# Nanobody designs against an Archangium DUF721 protein

The surface covered by the starting nanobody consisted of one face of a helix and the neighbouring strand edge of a DUF721 domain-containing protein from Archangium. It offered small helix side chains, an exposed histidine, hydrophobic strand residues and charges of both signs. All structures and outcomes here were computed by structure prediction, and no binding was measured.

Target sequence, possibly a single domain of the protein: MMLPTMARRDPQTLEQLLPRVLARLAEQSGKAQSLVPVWNATVGPHISKHTRPYTLEAGELVITVASAEWAHTLSRQEPSLREQLNARLGTGAVSALVFRLE

Starting nanobody: QVQLVESGGGSVQAGGSLRLSCAASGKTSGILVMGWFRQAPGKEREGVAALFTANSPAYYADSVKGRFTVSLDNAKNTVYLQMNSLKPEDTALYYCAAAELLRSDILSPSSYGYWGQGTQVTVSA

Predicted starting complex, target first:
């Protein structure tokens, strides 16, 4: 049985797939360093100076933050941040954002 | 590495008030949230009140809203639970808890890694 011919690779399609691959690799290792570019793009340069992805295990993405005030501020935005991340990483890649001090 | 010591428990008649204190010591700089839990005889441990160490809004179980107030003194690393209008149903062993991870279920015991040994509150009819 022959499989259908695959379409040629599209640069926009590869750009959409790369974050999903990086999310899977992060889940396999439990470390979230590969997600730093997606995180920075989501929160912008000001927030990214004070935050960093730390681990991703069982859908729980731990973000280290420079202060308790950053933890509180970002926790109020958790649903929106999670939605924006999953738009790039794939549906259900992150089930919860959790914050800790660095 | 964090030690939590509760105090202020005791016996009181229904309608009375008590104030619980919980002093935290050790490596407390990583603590993001502190809370109060209670366990009545024959029941599961349940969340009562919690707050973020960054002076954020307090969270309360529905059964205590309007009667209990949680507060934090950052200079003393001490969290308080002011309990007013006490009912016999409030009789329980009250625990202080602390967490380094800020999770969305702030009133779930599973969100906390540090626990005190508890202080007894008894409310007689």
């Amino acid at each position: 049985m022959m499989l259908p011919t695959m379409a040629r690779r599209d640069p926009q399609t590869l750009e959409q797939l790369l974050p999903r691959v990086l999310a899977r690799l992060a889940e396999q290792s439990g470390k979230a360093q590969s997600l730093v570019p997606v995180w920075n793009a989501t929160v912008g340069p000001h927030i990214s100076k004070h935050t960093r992805p730390y681990t991703l295990e069982a859908g729980e993405l731990v973000i280290t933050v420079a202060s308790a005030e950053w933890a509180h501020t970002l926790s109020r935005q958790e649903p929106s941040l999670r939605e924006q991340l999953n738009a790039r990483l794939g549906t259900g890649a992150v089930s919860a954002l959790v914050f800790r001090l660095e | 590495q964090v030690q939590l010591v509760e105090s202020g428990g005791g016996s009181v008649q229904a309608g009375g008030s008590l104030r619980l204190s919980c002093a935290a010591s050790g490596k407390t700089s990583g603590i993001l949230v502190m809370g109060w839990f209670r366990q009545a005889p024959g029941k599961e441990r349940e969340g009562v009140a919690a707050l973020f160490t960054a002076n954020s809004p307090a969270y309360y179980a529905d059964s205590v809203k309007g009667r209990f107030t949680v507060s934090l003194d950052n200079a003393k690393n001490t969290v308080y639970l002011q309990m007013n209008s006490l009912k016999p149903e409030d009789t329980a062993l009250y625990y202080c808890a602390a967490a380094e991870l800020l999770r969305s279920d702030i009133l779930s015991p599973s969100s906390y890694g540090y626990w005190g040994q508890g202080t007894q509150v008894t409310v007689s009819a």

Residues are numbered sequentially along each chain, without an antibody numbering scheme. Every edit was made in the binder, and each design was compared with the reference, meaning the best design up to that point.

At the start, the binder's CDR1 set L32 against target A68, A71, R100 and L101, while CDR2 lay over target A68, E69 and H72. CDR3 ran beside the strand, with binder L102 making a backbone hydrogen bond to target F99 and binder R103 a salt bridge to target E60.

## Design 1: positions 30 and 32

G30→F + L32→I greatly reduced predicted binding. Binder G30 had only grazed target L101, whereas L32 had bridged helix and strand. The variant could not be placed reliably, so the aromatic bulk at 30 and the branching near the backbone at 32 both remained suspects.

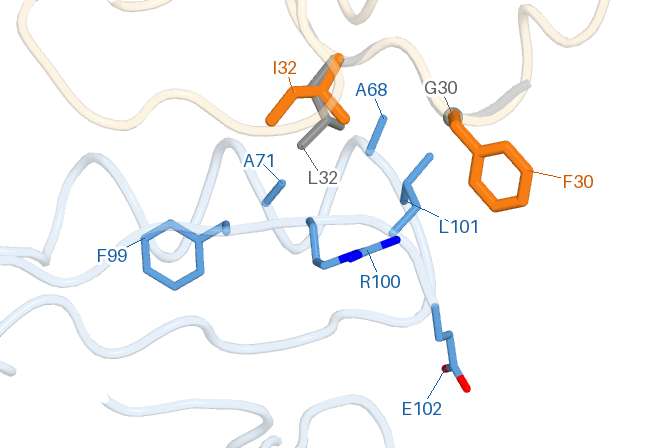
G30→F + L32→I laid onto the earlier pose near target A68, A71 and L101, with old side chains gray, new ones orange and target residues blue. The close-ups each come from a single predicted structure, whose polar contacts are dashed; the text goes by what most predictions agree on, which may be fewer bonds.

## Design 2: positions 101 and 102

With L101→W + L102→D, predicted binding fell sharply. Binder L101 had rested on target V98 and R100, and binder L102 on target A71 and S75. No dependable pose emerged. Tryptophan may have been too large, or aspartate too costly to bury in place of leucine.

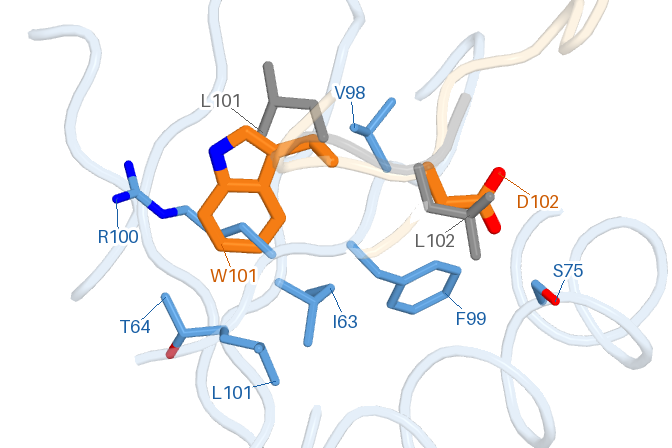
L101→W + L102→D laid onto the earlier pose beside target S75, V98, F99 and R100.

## Design 3: positions 32 and 103

L32→K + R103→Y caused a large reduction in predicted binding, and the complex became uncertain. Lysine put a positive charge into a mostly nonpolar site near target R100, while tyrosine could not reproduce the salt bridge to target E60. Either could have been responsible.

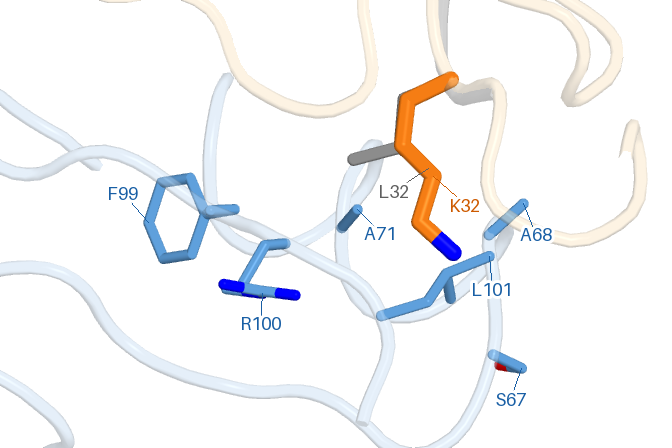
L32→K laid onto the earlier pose among target A68, A71, R100 and L101.

## Design 4: position 102

L102→Y greatly improved predicted binding. The tyrosine kept the backbone hydrogen bond to target F99 and the contact with S75, but lay against F99 instead of A71. Binder L32 also reached target F99, and binder F52 reached target A71. The larger ring probably filled the space between helix and strand more fully. This design became the reference.

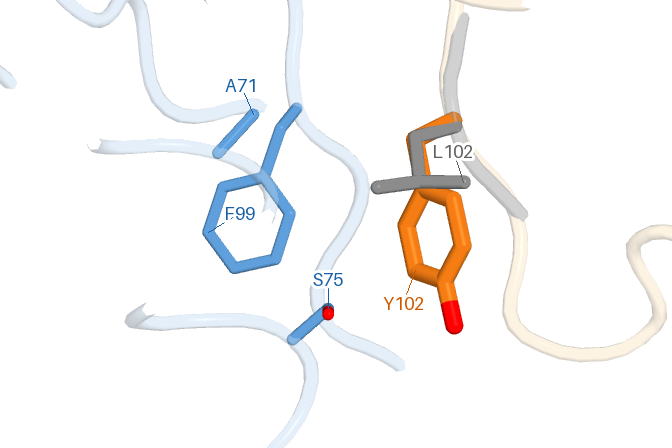
L102→Y with target A71, S75 and F99.

## Design 5: positions 30 and 102

Predicted binding was much reduced by G30→L + Y102→L, and no convincing pose remained. The design gave up the tyrosine's fit against target F99 and added bulk near target L101. It amounted to the starting sequence with L30, which evidently did not compensate for the tyrosine.

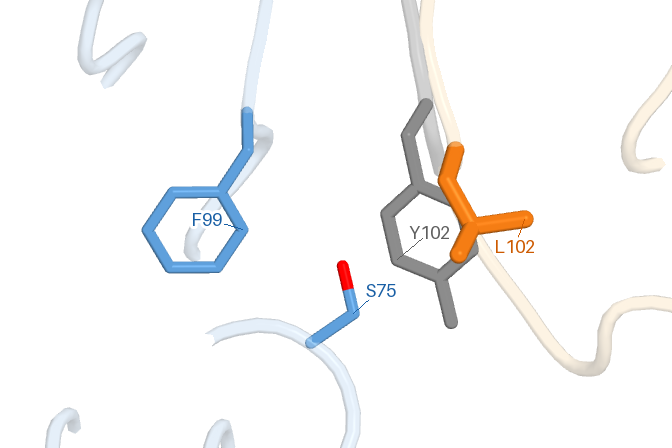
Y102→L beside target S75 and F99.

## Design 6: positions 57 and 102

P57→A + Y102→L reduced predicted binding heavily. Binder P57, in CDR2, had leaned on target H72, and alanine offered less surface and less backbone rigidity. With the tyrosine also gone and no reliable complex to inspect, the two effects could not be separated.

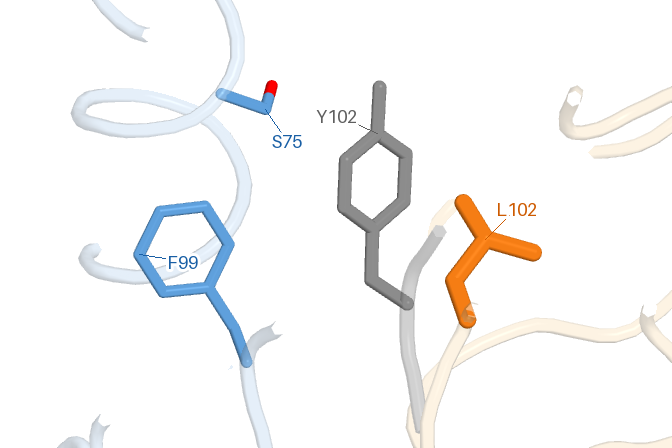
Y102→L laid onto the earlier pose near target S75 and F99.

## Design 7: positions 30, 57 and 102

G30→R + P57→S + Y102→L improved predicted binding. Binder R30 hydrogen-bonded to the backbone of target L101 and E102, despite the like charge of target R100 nearby. Binder S57 scarcely met target H72, but binder N55 gained a hydrogen bond to it. Binder L102 touched target A71, S75 and F99.

The extra contacts of binder L32 and F52 from design 4 disappeared, as did that of binder A54 with target E69. The new hydrogen bonds plausibly outweighed these losses, and all three edits entered the reference.

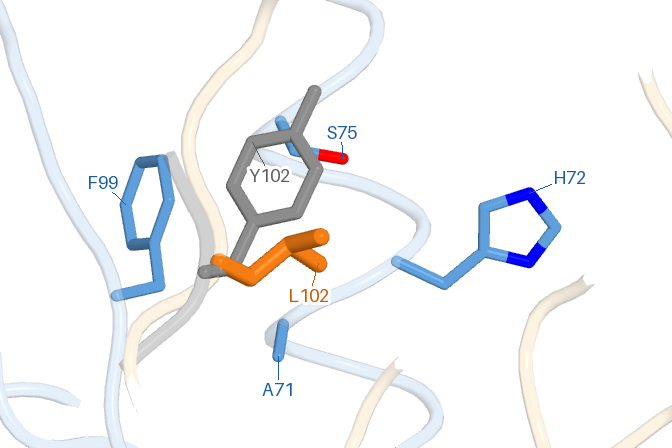
Y102→L with target A71, H72, S75 and F99.

## Design 8: positions 101 and 103

After L101→E + R103→N, predicted binding was far weaker and the pose indeterminate. Both original binder residues had covered target V98. The replacements were shorter or more polar, and asparagine lacked the charge to pair with target E60. Target R100 offered glutamate a possible partner, but that was apparently not enough.

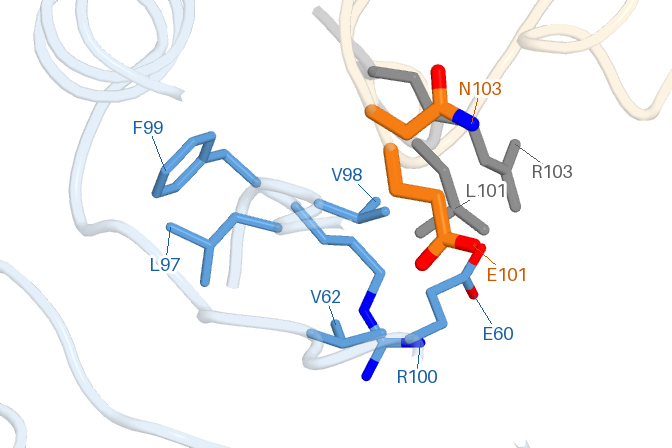
L101→E + R103→N near target E60, V98 and R100.

## Design 9: positions 104 and 106

S104→Y + I106→L improved predicted binding. In CDR3, binder S104 had touched only target E78, and I106 had made no lasting contact. Y104 spread across target R76, E78 and P79, while L106 settled against R76. Binder R103 and Y104 also gained backbone hydrogen bonds with target R76. The broader coverage probably explained the gain, and the pair was carried forward into the reference.

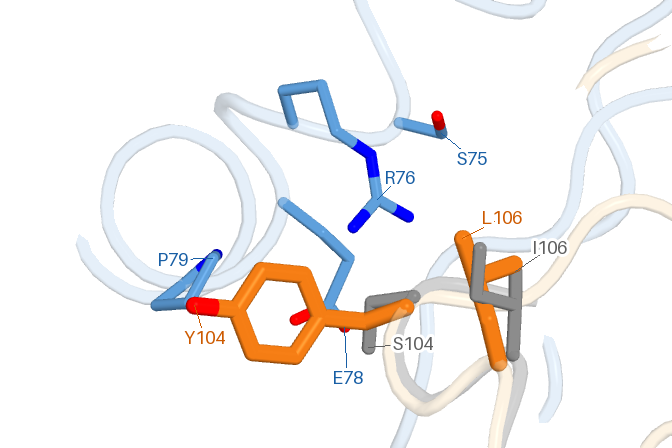
S104→Y + I106→L against target R76, E78 and P79.

## Design 10: positions 32 and 55

L32→Y + N55→R reduced predicted binding substantially. Binder Y32 kept the leucine's contacts, added target R100 and hydrogen-bonded to the backbone of target L101. Binder R55 retained the hydrogen bond to target H72 and also lay against it. Only the packing of binder R30 on target L101 was lost, so the contacts did not explain a drop this large.

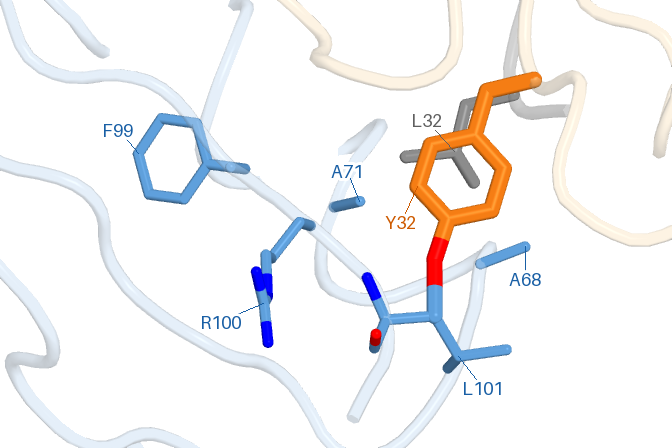
L32→Y among target A68, A71, R100 and L101.

## Design 11: position 59

Y59→G left predicted binding essentially unchanged. Removing this CDR2 side chain removed its hydrogen bond to target H72. Binder R30 also stopped packing against target L101, and binder L106 against target R76. The tyrosine seemed dispensable, perhaps because binder F52 and N55 still engaged the histidine. The reference kept Y59.

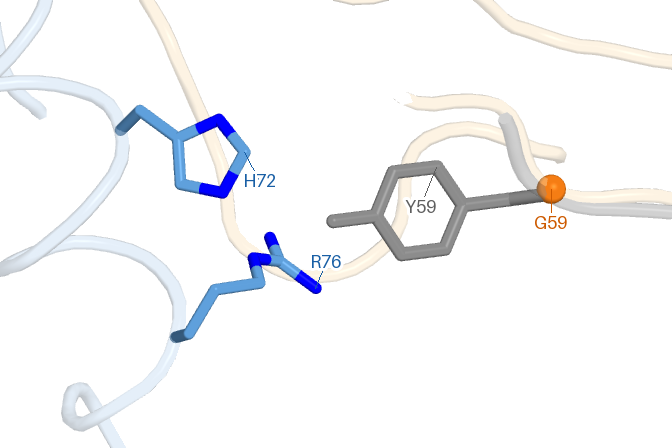
Y59→G near target H72 and R76.

## Design 12: positions 52, 102 and 104

Predicted binding was reduced with F52→L + L102→M + Y104→R. Binder L52 still touched target H72 but no longer A68, while M102 added contact with target F99. Binder R104 hydrogen-bonded to the backbone of target R76 but brought two positive charges together. Binder R30 and L106 also lost packing. Repulsion and thinner helix coverage were both plausible causes.

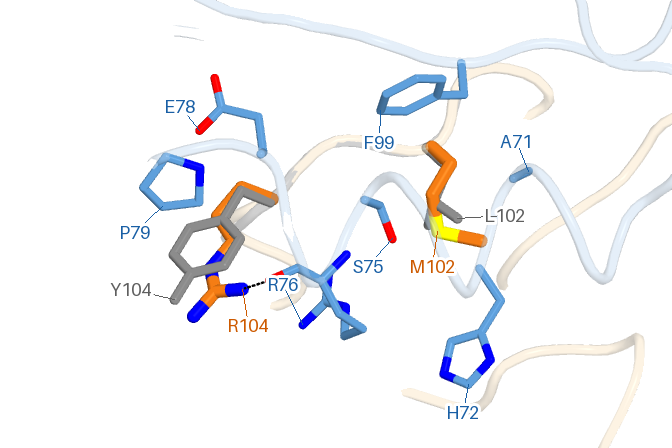
L102→M + Y104→R with target S75, R76, E78, P79 and F99.

## Design 13: positions 30 and 100

R30→F + E100→D made no appreciable difference to predicted binding. Binder F30 stayed against target L101, giving up the arginine's hydrogen bonds but also its unfavorable proximity to target R100, effects that may have cancelled. Binder D100, like the glutamate, merely brushed target F99 and R100. Neither edit was kept.

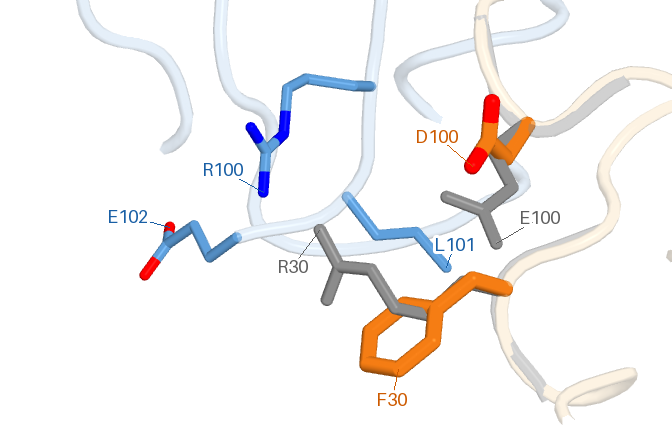
R30→F + E100→D near target R100, L101 and E102.

## Design 14: positions 30, 104 and 106

R30→G + Y104→S + L106→I greatly reduced predicted binding, leaving no trustworthy pose. These reversions removed side chains from both ends of the interface, at target L101 and around target R76. The sequence differed from design 7 only in having glycine at 30, which indicated that binder R30 had been important there.

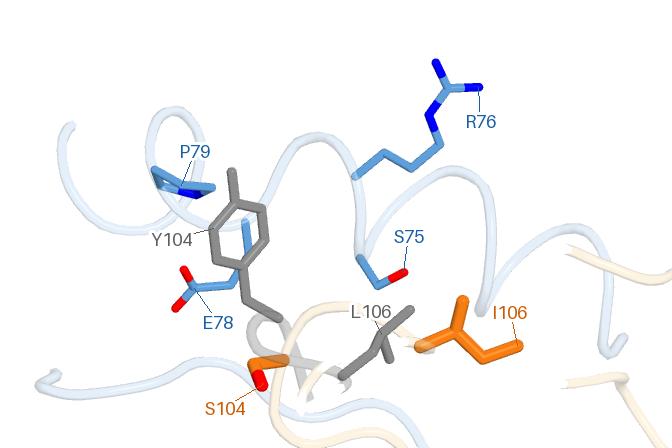
Y104→S + L106→I beside target R76, E78 and P79.

## Design 15: position 29

With S29→L, predicted binding stayed about the same. Serine and leucine alike only skimmed target L101, so this CDR1 position probably lay too far out for added hydrophobic surface to help. The reference retained serine.

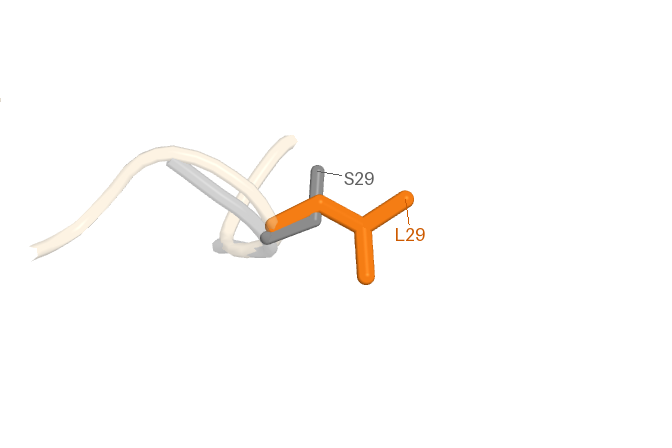
S29→L, with no target residue close enough to be drawn.

## Design 16: positions 32, 52 and 59

L32→F + F52→Y + Y59→N reduced predicted binding. Binder F32 added contact with target R100, but Y52 lost target A68 and N59 did not hold target H72. Farther away, binder R103 and Y104 lost their backbone hydrogen bonds with target R76, and Y104 no longer rested on it. Since Y59 had been dispensable, the larger residues at 32 and 52 were likelier causes, perhaps by shifting the binder.

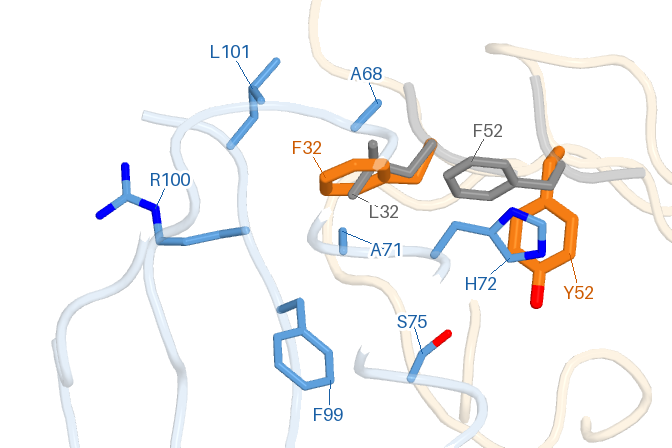
L32→F + F52→Y near target A68, A71, H72 and R100.

## Design 17: position 102

The single edit L102→R reduced predicted binding severely. Arginine preserved the leucine's contacts and added a hydrogen bond to target S75. However, the backbone hydrogen bonds of binder R103 and Y104 with target R76 vanished, along with the packing of binder R30 on target L101. A long, charged side chain seemed ill suited to this largely nonpolar site.

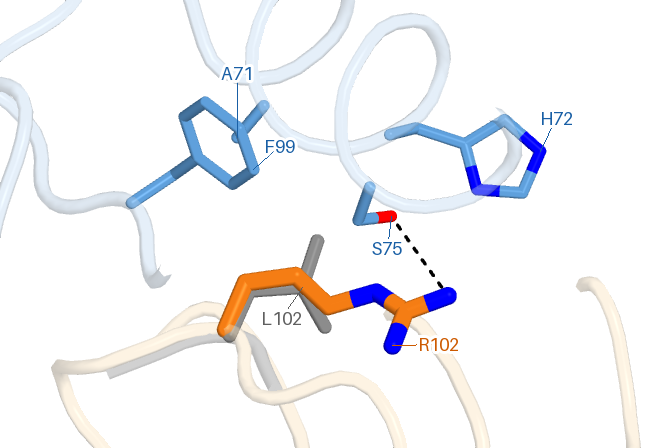
L102→R with target A71, H72, S75 and F99.

## Design 18: positions 29 and 102

S29→N + L102→Y reduced predicted binding. Binder N29 remained peripheral. Unlike in design 4, Y102 did not rest on target F99, instead touching A71 and S75 and hydrogen-bonding to H72. Binder N55 lost its own bond to that histidine, L32 lost target A71, and R103 lost its bond with target R76. The value of tyrosine therefore appeared to depend on the surrounding loops, although N29 was not tested alone.

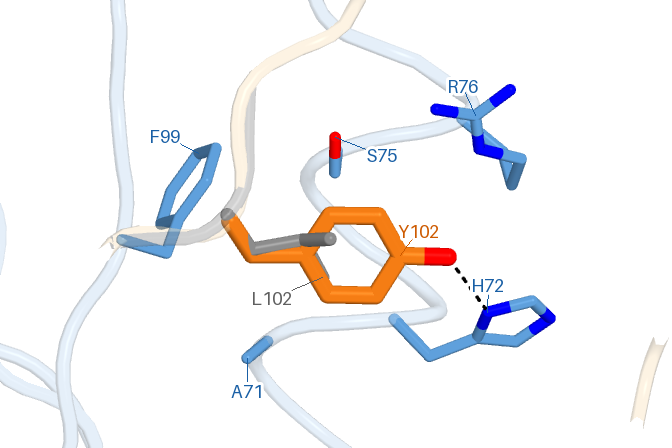
L102→Y among target A71, H72, S75 and F99.

## Design 19: positions 52, 102 and 104

F52→Y + L102→M + Y104→L brought a reduction in predicted binding. Binder Y52 added hydrogen bonds to the backbone of target A68 and E69, and M102 reached target H72 and F99. Binder L104 kept the backbone bond with target R76 but covered only P79. Binder R30, L101 and L106 lost packing on target L101, V98 and R76, respectively. These losses may have outweighed the gains, but no edit was isolated.

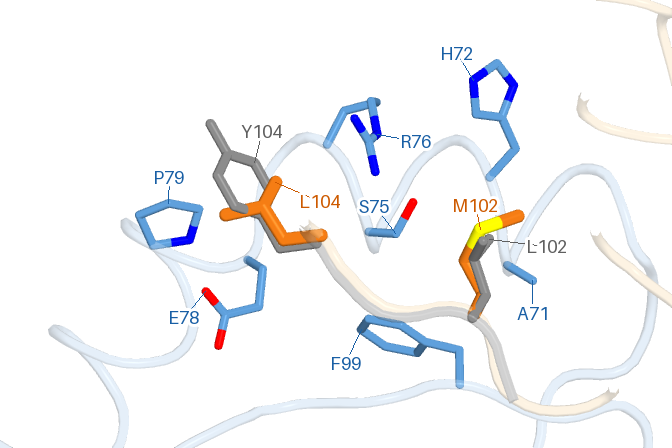
L102→M + Y104→L with target H72, S75, R76, P79 and F99.

## The final design

Design 9 was the best overall, with a confidently modelled interface and predicted binding greatly improved over the start. It carried G30→R + P57→S + S104→Y + I106→L.

Final nanobody: QVQLVESGGGSVQAGGSLRLSCAASGKTSRILVMGWFRQAPGKEREGVAALFTANSSAYYADSVKGRFTVSLDNAKNTVYLQMNSLKPEDTALYYCAAAELLRYDLLSPSSYGYWGQGTQVTVSA

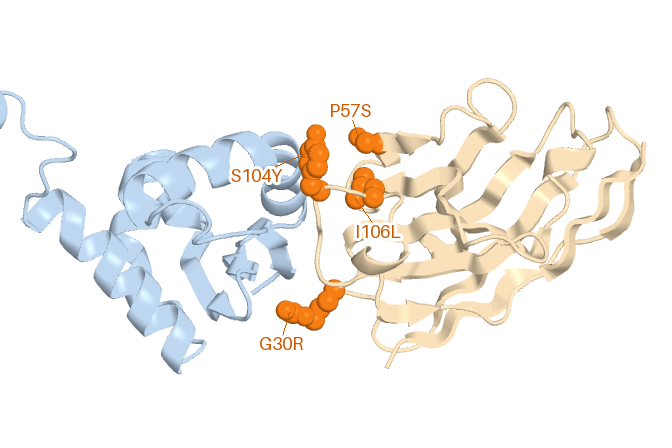
The whole final complex, with the target pale blue, the binder pale orange and side chains that differ from the start as orange spheres.

## What this target wants from a binder

The predictions favored a CDR3 that gripped both strand and helix. Binder position 102 was central, pairing its backbone with target F99 and placing an uncharged side chain near target S75. Leucine suited the final design, and tyrosine suited the starting one. On either side, the favored residues were binder L101 over target V98 and R100, and binder R103 opposite target E60, although neither was changed alone. Binder Y104 and L106 together extended coverage to target R76, E78 and P79.

In CDR1, the predictions favored leucine at 32 and a large side chain at 30 reaching target L101. Arginine served there, and phenylalanine matched it in the later reference, alongside D100. In CDR2, binder F52 and N55 engaged target H72, while Y59 was optional. Binder position 29 offered no gain.

The clearest thing to avoid was charge at binder position 102. Every design that replaced binder L32, F52, L101, R103 or Y104 also had reduced predicted binding, though always with other edits present. Added hydrogen bonds were a poor guide by themselves, since several designs gained one locally while losing contacts elsewhere, often around target R76.